# A nanobody against a basic, helical site on a MADF domain

How do you get a protein to settle on a surface crowded with arginines and lysines? Those side chains carry charged tips on long hydrocarbon stems, so a partner can pair with the charge or lie against the stem, and either choice competes with water. That was the problem posed by this largely helical site on a MADF domain-containing protein, and the binder was a nanobody of 120 residues.

The target sequence: MSSKLFDTIEFLKSYEEHPCLWNKTIPDFHNRLKRDAAEEQLLPISGLANIKELHAKIRSIRGTYNQEVAKINKSMRTGSGTSDIYKPKLQWFSYADSFLRKNVDLNMQTESNLVS

The starting nanobody: EVQLVESGGGLVQPGGSLRLSCAASGFTISTYNMAWFRQAPGKEREFVAESDVDGTLTYGASVVGRFTMSRDDSKNTVYLQMNSLRAEDTAVYYCAAYKDPYSDDYEEYWGQGTLVTVSS

Predicted starting complex, target first:
Amino acid sequence: MSSKLFDTIEFLKSYEEHPCLWNKTIPDFHNRLKRDAAEEQLLPISGLANIKELHAKIRSIRGTYNQEVAKINKSMRTGSGTSDIYKPKLQWFSYADSFLRKNVDLNMQTESNLVS
Amino acid sequence: EVQLVESGGGLVQPGGSLRLSCAASGFTISTYNMAWFRQAPGKEREFVAESDVDGTLTYGASVVGRFTMSRDDSKNTVYLQMNSLRAEDTAVYYCAAYKDPYSDDYEEYWGQGTLVTVSS
Repeated sequence: MSSKLFDTIEFLKSYEEHPCLWNKTIPDFHNRLKRDAAEEQLLPISGLANIKELHAKIRSIRGTYNQEVAKINKSMRTGSGTSDIYKPKLQWFSYADSFLRKNVDLNMQTESNLVS
Repeated sequence: EVQLVESGGGLVQPGGSLRLSCAASGFTISTYNMAWFRQAPGKEREFVAESDVDGTLTYGASVVGRFTMSRDDSKNTVYLQMNSLRAEDTAVYYCAAYKDPYSDDYEEYWGQGTLVTVSS
């Protein structure tokens, strides 16, 4: 079986649908039953062999993303102009950034938890 | 301030060995899962090894049998002994510390990495 590069963008699209796995601001993030159920749904989509490999993959993606954000932030403190701002080269960075960094923005805007 | 600082990287020939260290400051590693990841040029970051809080060790398939992780809580440090190195082990190696997301004090920390180059 030849296969297969892991398709990070396709994985992220599915991962995004399970906020309990990535949104630290919601109670379900800490809920073992909700997280286990989400991972069971995500695992077959990922093509990975087991939950342990899925955990490792999620951590790998999150760690890479977070360090790219840290490089951006560091370049903003030390750079003197916009051409000095670090630009991530990862093909999937902008997609991850659309929902992982907005995790902070969702905290600030909190639609359902504060309005009700 | 929390820091993880990796060290011990360098240039080594195929078949050689290196020992990486990751020293933690600003927190104690005894209640954290500790892990090593690596990222080769142009590739995605890859899991290498984990030592959970119980001391249970897990290895990535590409390194099992060749790499050994250990932790020394008294020195607040984890190690990665890399033997039988191959060109494909060339990467920046990152140390990570994290707790179970089910815990109220969930935290996740990463080091800046140490470069290992395996070249003939």

Every structure and every effect on binding you will hear about was computed, and none was measured. Residues are numbered sequentially along each chain, without an antibody numbering scheme.

In the starting model, the nanobody's framework lay against the target's helix: Phe47 on target Ala56, Phe37 on Arg59 and Ser60, and Trp110 on Arg59 and Gly63. CDR2 reached target Lys52, while CDR3 spread over Lys24 and the stretch from Phe29 to Asp36. Each variant carried one substitution and was compared with the best design up to that point, which I'll call the reference.

## The Arg59 helix and the edges of the site

Let's begin in CDR3 with p.Tyr98Glu, which was favored by the calculation. The tyrosine had simply rested against target Arg59. Glutamate kept that contact and added a salt bridge. Elsewhere, binder Glu50 also paired with Arg59 and binder Glu108 with target Arg62, although framework Glu44 stopped packing against target Trp92. Better charge matching was the likely benefit, and this variant became the reference.

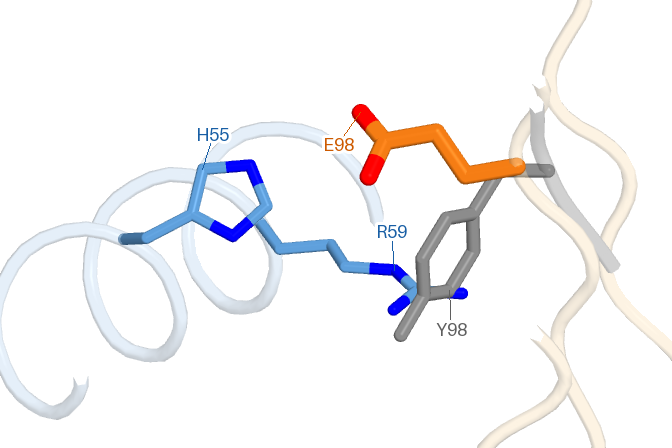
The substitution p.Tyr98Glu near target His55 and Arg59, with the old side chain gray, the new one orange and target residues blue, as in all the close-ups. In every panel, a dashed line is a polar contact in that particular model; the text goes by what most predictions agree on, which may be fewer bonds.

In CDR2, p.Thr58Phe was predicted to be tolerated, with no real gain. Threonine and phenylalanine both leaned on target Lys52, and the larger ring found no further partner. The reference stayed as it was.

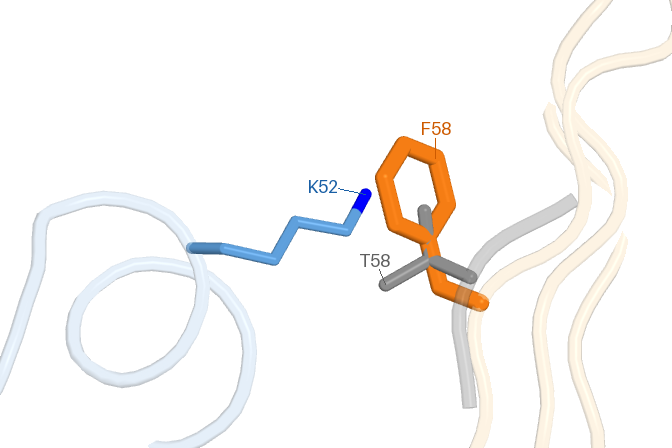
Binder p.Thr58Phe beside target Lys52.

Back in CDR3, p.Asp104Val left computed binding about level and was not kept. Aspartate only grazed target His30, and so did valine, which suggested that the charge here contributed little.

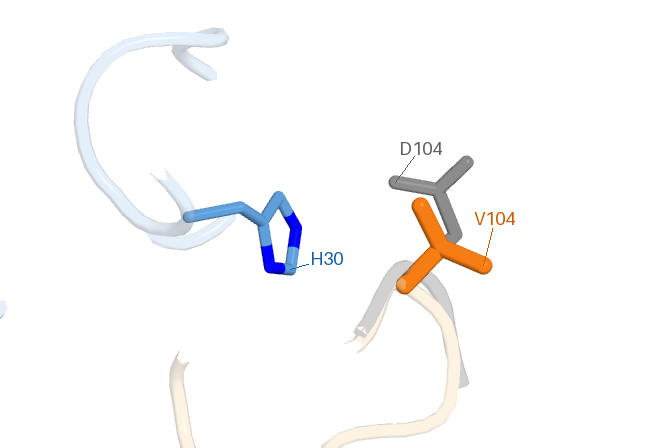
Binder p.Asp104Val near target His30.

With p.Glu98Met, computed binding went down sharply. Methionine is roughly as long as glutamate but cannot form its salt bridge to target Arg59, and the model could no longer place the nanobody reliably. Lost charge was probably only part of the story, since the original tyrosine was neutral too and may have compensated with its broad ring. Glu98 stayed.

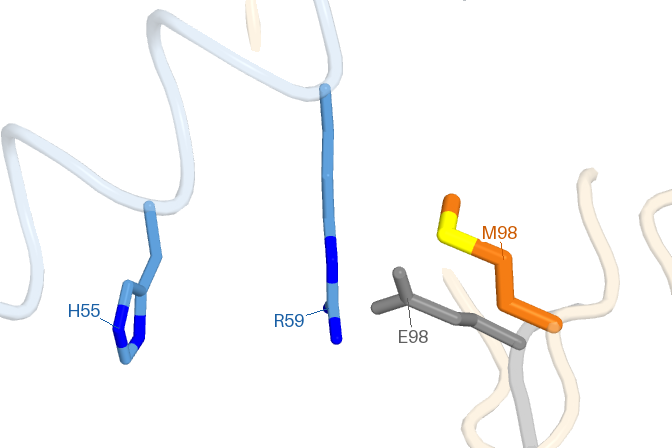
Binder p.Glu98Met with target His55 and Arg59.

The substitution p.Thr58Ser scored about even with the reference, which was retained. Serine touched target Lys52 much as threonine had, so the methyl group seemed dispensable. Farther off, binder Tyr102 gained a hydrogen bond to target Asp36, while Pro101 lost contact with target Phe29.

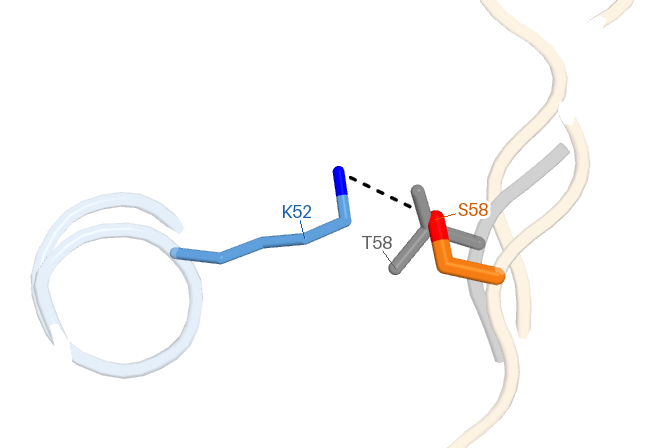
Binder p.Thr58Ser beside target Lys52.

## The CDR3 loop and the base of CDR2

Next, p.Pro101Gln was expected to hurt. Proline had sat against target Phe29 and Arg35, with its backbone hydrogen-bonded to His30. Glutamine gave up Phe29 and His30, and instead packed and hydrogen-bonded with Arg35 and His55. Binder Glu44 and Tyr102 also picked up contacts, yet the exchange did not pay, perhaps because proline's ring had held the loop in shape. The proline was kept.

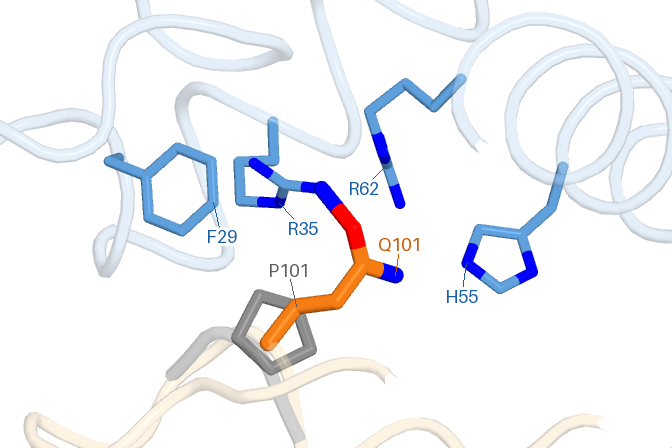
Binder p.Pro101Gln among target Phe29, Arg35, His55 and Arg62.

At the base of CDR2, p.Glu50Phe was predicted to be severely damaging and was set aside. Glutamate had formed a salt bridge with target Arg59, whereas the variant yielded no dependable arrangement of the complex. I can only infer that a bulky, neutral ring was a poor replacement for that charge.

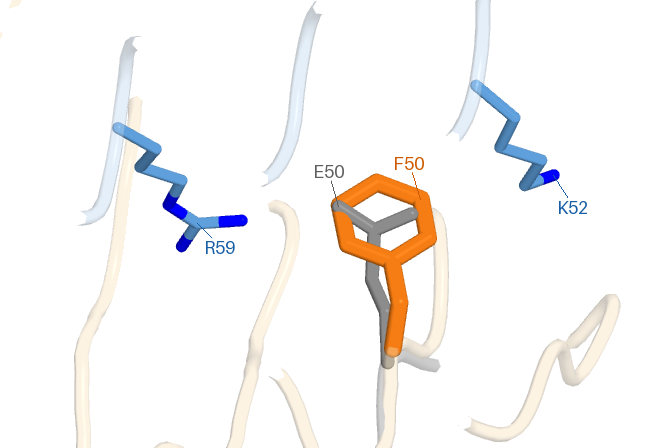
Binder p.Glu50Phe, laid onto the earlier design's pose, with target Lys52 and Arg59.

Then came p.Tyr102Thr in CDR3, and computed binding went up. Tyrosine had lain against target Arg32 and Arg35. Threonine kept Arg32 and traded Arg35 for His30, so a compact side chain may have let the loop nestle closer to that part of the target. The reference now carried both Glu98 and Thr102.

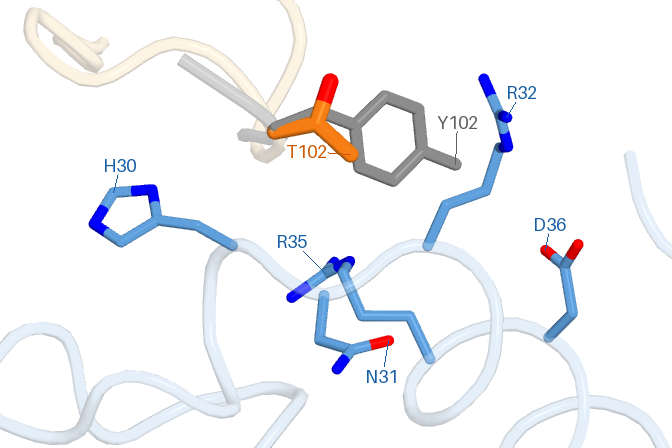
Binder p.Tyr102Thr with target His30, Asn31, Arg32, Arg35 and Asp36.

On that background, p.Pro101Leu scored below the reference and was dropped. Leucine touched only target His55, abandoning proline's contacts with Phe29, His30 and Arg35, and the nanobody shifted on the target. The framework gained some packing, but binder Arg45 lost its hydrogen bond to target Gln67, and Thr102 came away from His30 and Arg32. Being hydrophobic was apparently not enough to replace proline.

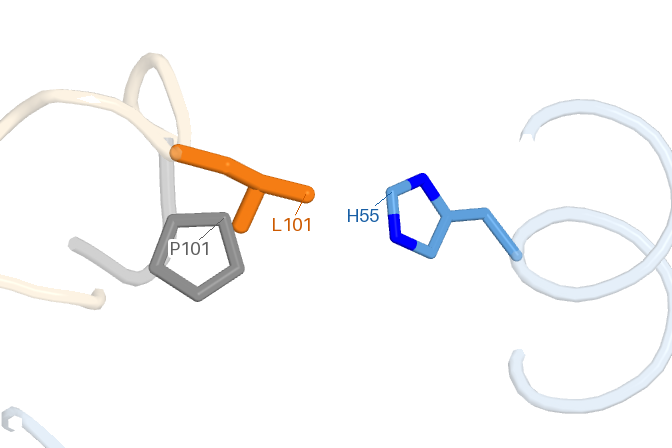
Binder p.Pro101Leu near target His55, with the old binder laid onto the new pose.

At the same position, p.Pro101Trp was strongly disfavored by the calculation. Tryptophan preserved the backbone hydrogen bond to target His30 and lay against His30, Arg32 and Arg35, but Phe29 was lost, and binder Thr102 no longer touched His30. The indole may have crowded its neighbor, though these contacts hardly account for so large a drop. Pro101 remained.

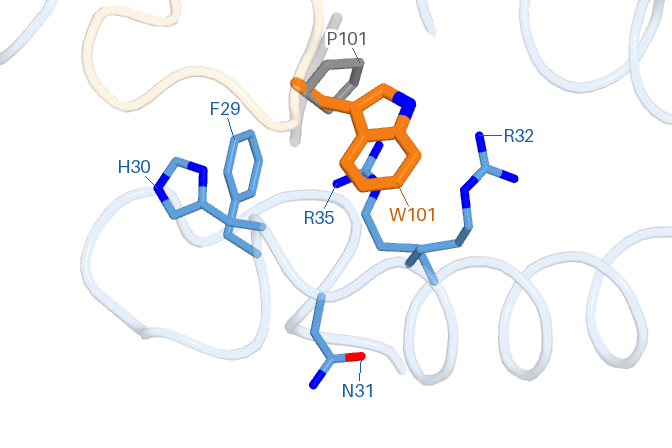
Binder p.Pro101Trp among target Phe29, His30, Asn31, Arg32 and Arg35.

Farther along CDR3, p.Tyr106Leu was predicted to be damaging. Tyrosine had spanned target Lys24 and Phe29; leucine held Phe29 but exchanged Lys24 for Arg35, and the binder moved. New hydrogen bonds formed from binder Glu98 to target His55 and from Asp105 to His30. However, binder Pro101 lost its hold on His30 and Arg35, and Thr102 also left His30. The ring had plausibly helped position the loop, and it was retained.

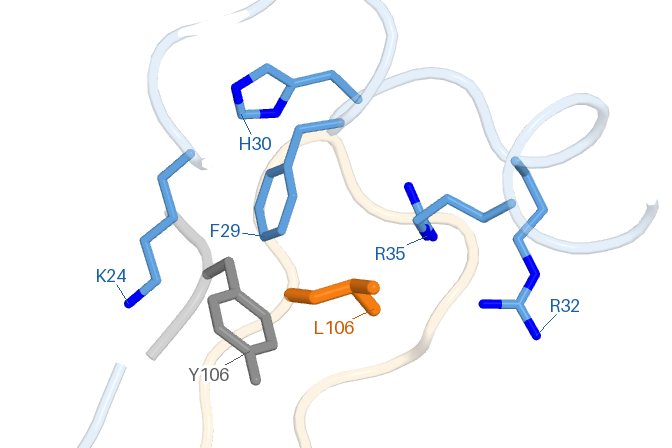
Binder p.Tyr106Leu with target Lys24, Phe29, His30, Arg32 and Arg35.

The substitution p.Thr102Asn scored far below the reference and was discarded. Asparagine still touched target Arg32 but lost His30, while distant binder Glu44 gained a hydrogen bond to target Thr8. Small size alone was therefore insufficient, and threonine's branched shape may have mattered. One lost contact does not fully explain the penalty, especially since tyrosine had lacked it too.

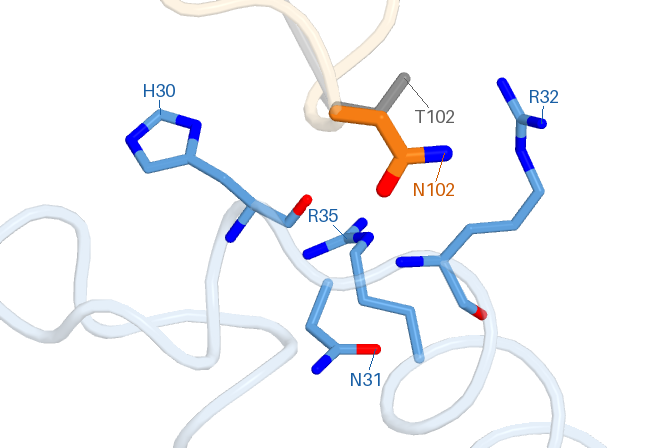
Binder p.Thr102Asn with target His30, Asn31, Arg32 and Arg35.

When p.Pro101Gln was tried with Thr102 next door, computed binding again went down. This time glutamine kept the backbone hydrogen bond to target His30 and the packing on Arg35, losing only Phe29. Every replacement had given up that aromatic contact along with proline's backbone constraint, so I can't separate the two explanations. The reference was unchanged.

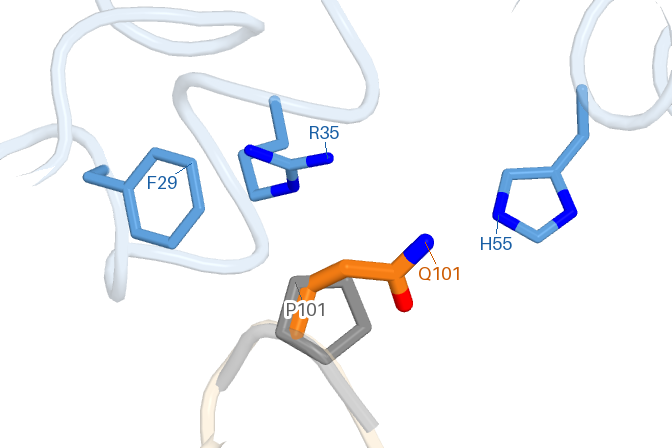
Binder p.Pro101Gln on the Thr102 background, with target Phe29, Arg35 and His55.

Nearby, p.Asp104Gly was expected to hurt and was not adopted. Both residues made only glancing contact with target His30, so the interface offered no explanation. Because valine had been tolerated in the earlier background, I would suspect glycine's extra flexibility ahead of the missing charge.

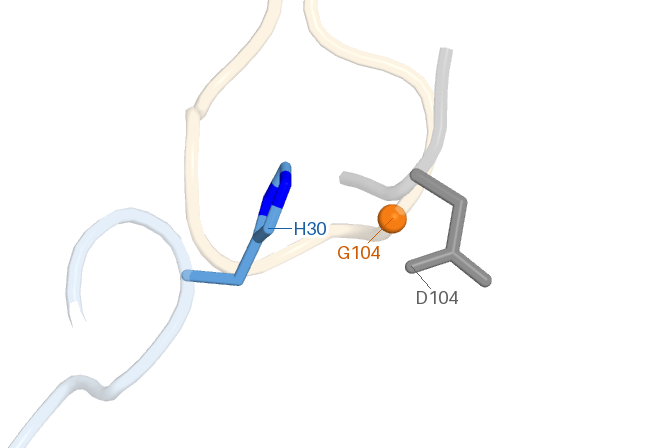
Binder p.Asp104Gly near target His30.

## CDR2 and the flank of CDR3

Returning to CDR2, p.Thr58Arg was predicted to be advantageous. In the current reference, threonine had hydrogen-bonded to target Lys52. Arginine packed along that lysine and donated a hydrogen bond to its backbone. You might expect two positive residues to repel, but arginine's reach probably let it satisfy a backbone carbonyl while keeping the charges apart. Arg58 joined Glu98 and Thr102 in the new reference.

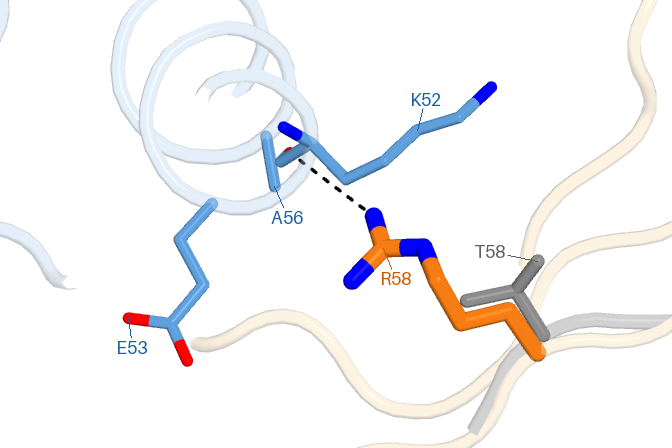
Binder p.Thr58Arg with target Lys52, Glu53 and Ala56.

Reversing that charge with p.Arg58Glu was disfavored by the calculation. Glutamate still packed against target Lys52 and even formed a salt bridge with it, but the backbone hydrogen bond disappeared. A pair of charges at the edge of an interface may gain little in competition with water, and the target's Glu53 was close by. Arginine stayed.

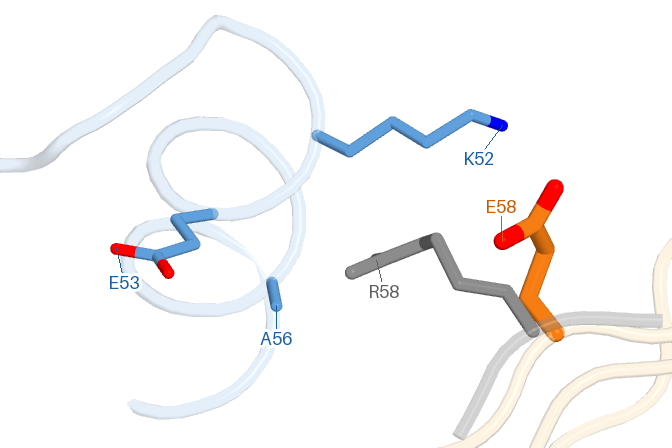
Binder p.Arg58Glu with target Lys52, Glu53 and Ala56.

In CDR3, p.Tyr106Ile scored below the reference. Like leucine, isoleucine touched target Phe29 and Arg35 and missed Lys24. Binder Glu108 gained a salt bridge to target Arg59, which apparently did not make up for the loss, and the variant was left behind.

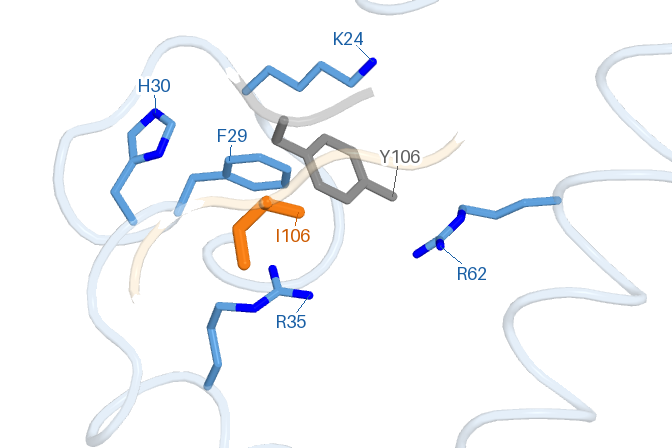
Binder p.Tyr106Ile with target Lys24, Phe29, His30, Arg35 and Arg62.

For p.Tyr106Met, computed binding also went down. Methionine met only target Arg35, leaving both Lys24 and Phe29. Binder Thr102 and Ser103 gained backbone hydrogen bonds to target Arg32 and Arg35, respectively, and Glu98 touched His55. Even so, Tyr106 was kept: none of its replacements had reached Lys24, which suggested that spanning both partners mattered.

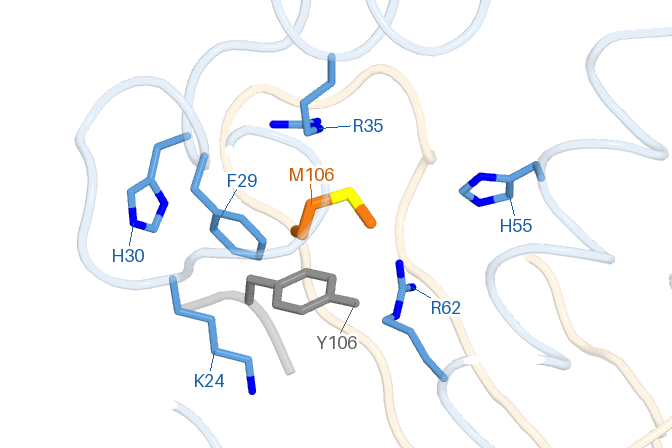
Binder p.Tyr106Met with target Lys24, Phe29, His30, Arg35, His55 and Arg62.

In CDR2, p.Glu50Leu was expected to hurt badly. The salt bridge to target Arg59 was removed, and again no trustworthy complex emerged. Leucine is much closer to glutamate in size than phenylalanine is, so the two results together pointed to the missing carboxylate more than to bulk. Glu50 stayed.

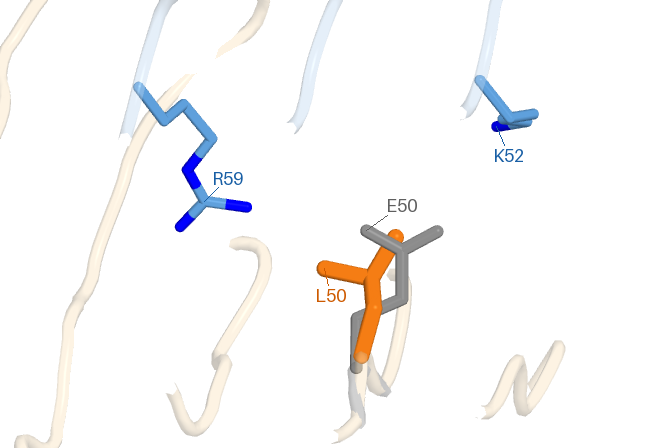
Binder p.Glu50Leu, laid onto the earlier design's pose, with target Lys52 and Arg59.

## What this target wants from a binder

The best design carried p.Thr58Arg, p.Tyr98Glu and p.Tyr102Thr. It scored far above the starting nanobody, and its interface was predicted with confidence.

Its sequence: EVQLVESGGGLVQPGGSLRLSCAASGFTISTYNMAWFRQAPGKEREFVAESDVDGTLRYGASVVGRFTMSRDDSKNTVYLQMNSLRAEDTAVYYCAAEKDPTSDDYEEYWGQGTLVTVSS

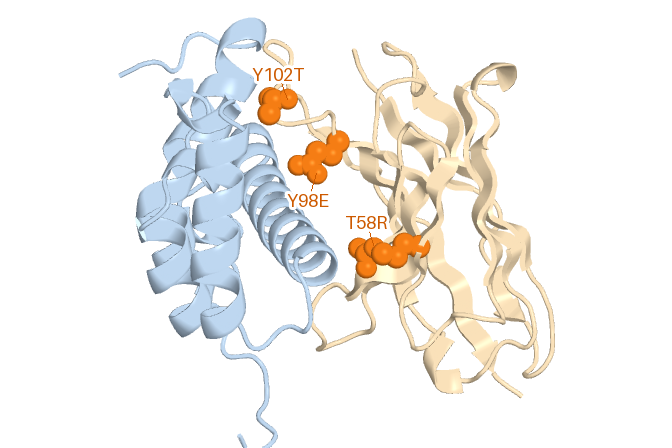
The whole final complex, with the target pale blue, the binder pale orange and the side chains that differ from the start as orange spheres.

Above all, the predictions favored surrounding target Arg59. Binder Glu50 and Glu98 paired with its charge, Asn33 hydrogen-bonded to it, and Phe37 and Trp110 packed against it. Binder Asp100 and Glu108 paired with target Arg32 and Arg62, while framework Glu44, Arg45 and Phe47 extended the interface. Of these residues, only Glu50 and Glu98 were tested by substitution.

In CDR3, the calculation preferred proline at 101 against target His30 and Arg35, threonine at 102 against His30 and Arg32, and tyrosine at 106 across Lys24 and Phe29. At binder position 58 it accepted small and aromatic residues, but favored an arginine that reached the backbone of target Lys52.

The predictions argued against hydrophobic replacements for Glu50, methionine at 98, any tested replacement for Pro101, asparagine at 102, glycine at 104 and aliphatic side chains at 106. They also warned against matching charges by reflex: carboxylates were favored around target Arg59, but beside Lys52 an arginine scored above a glutamate.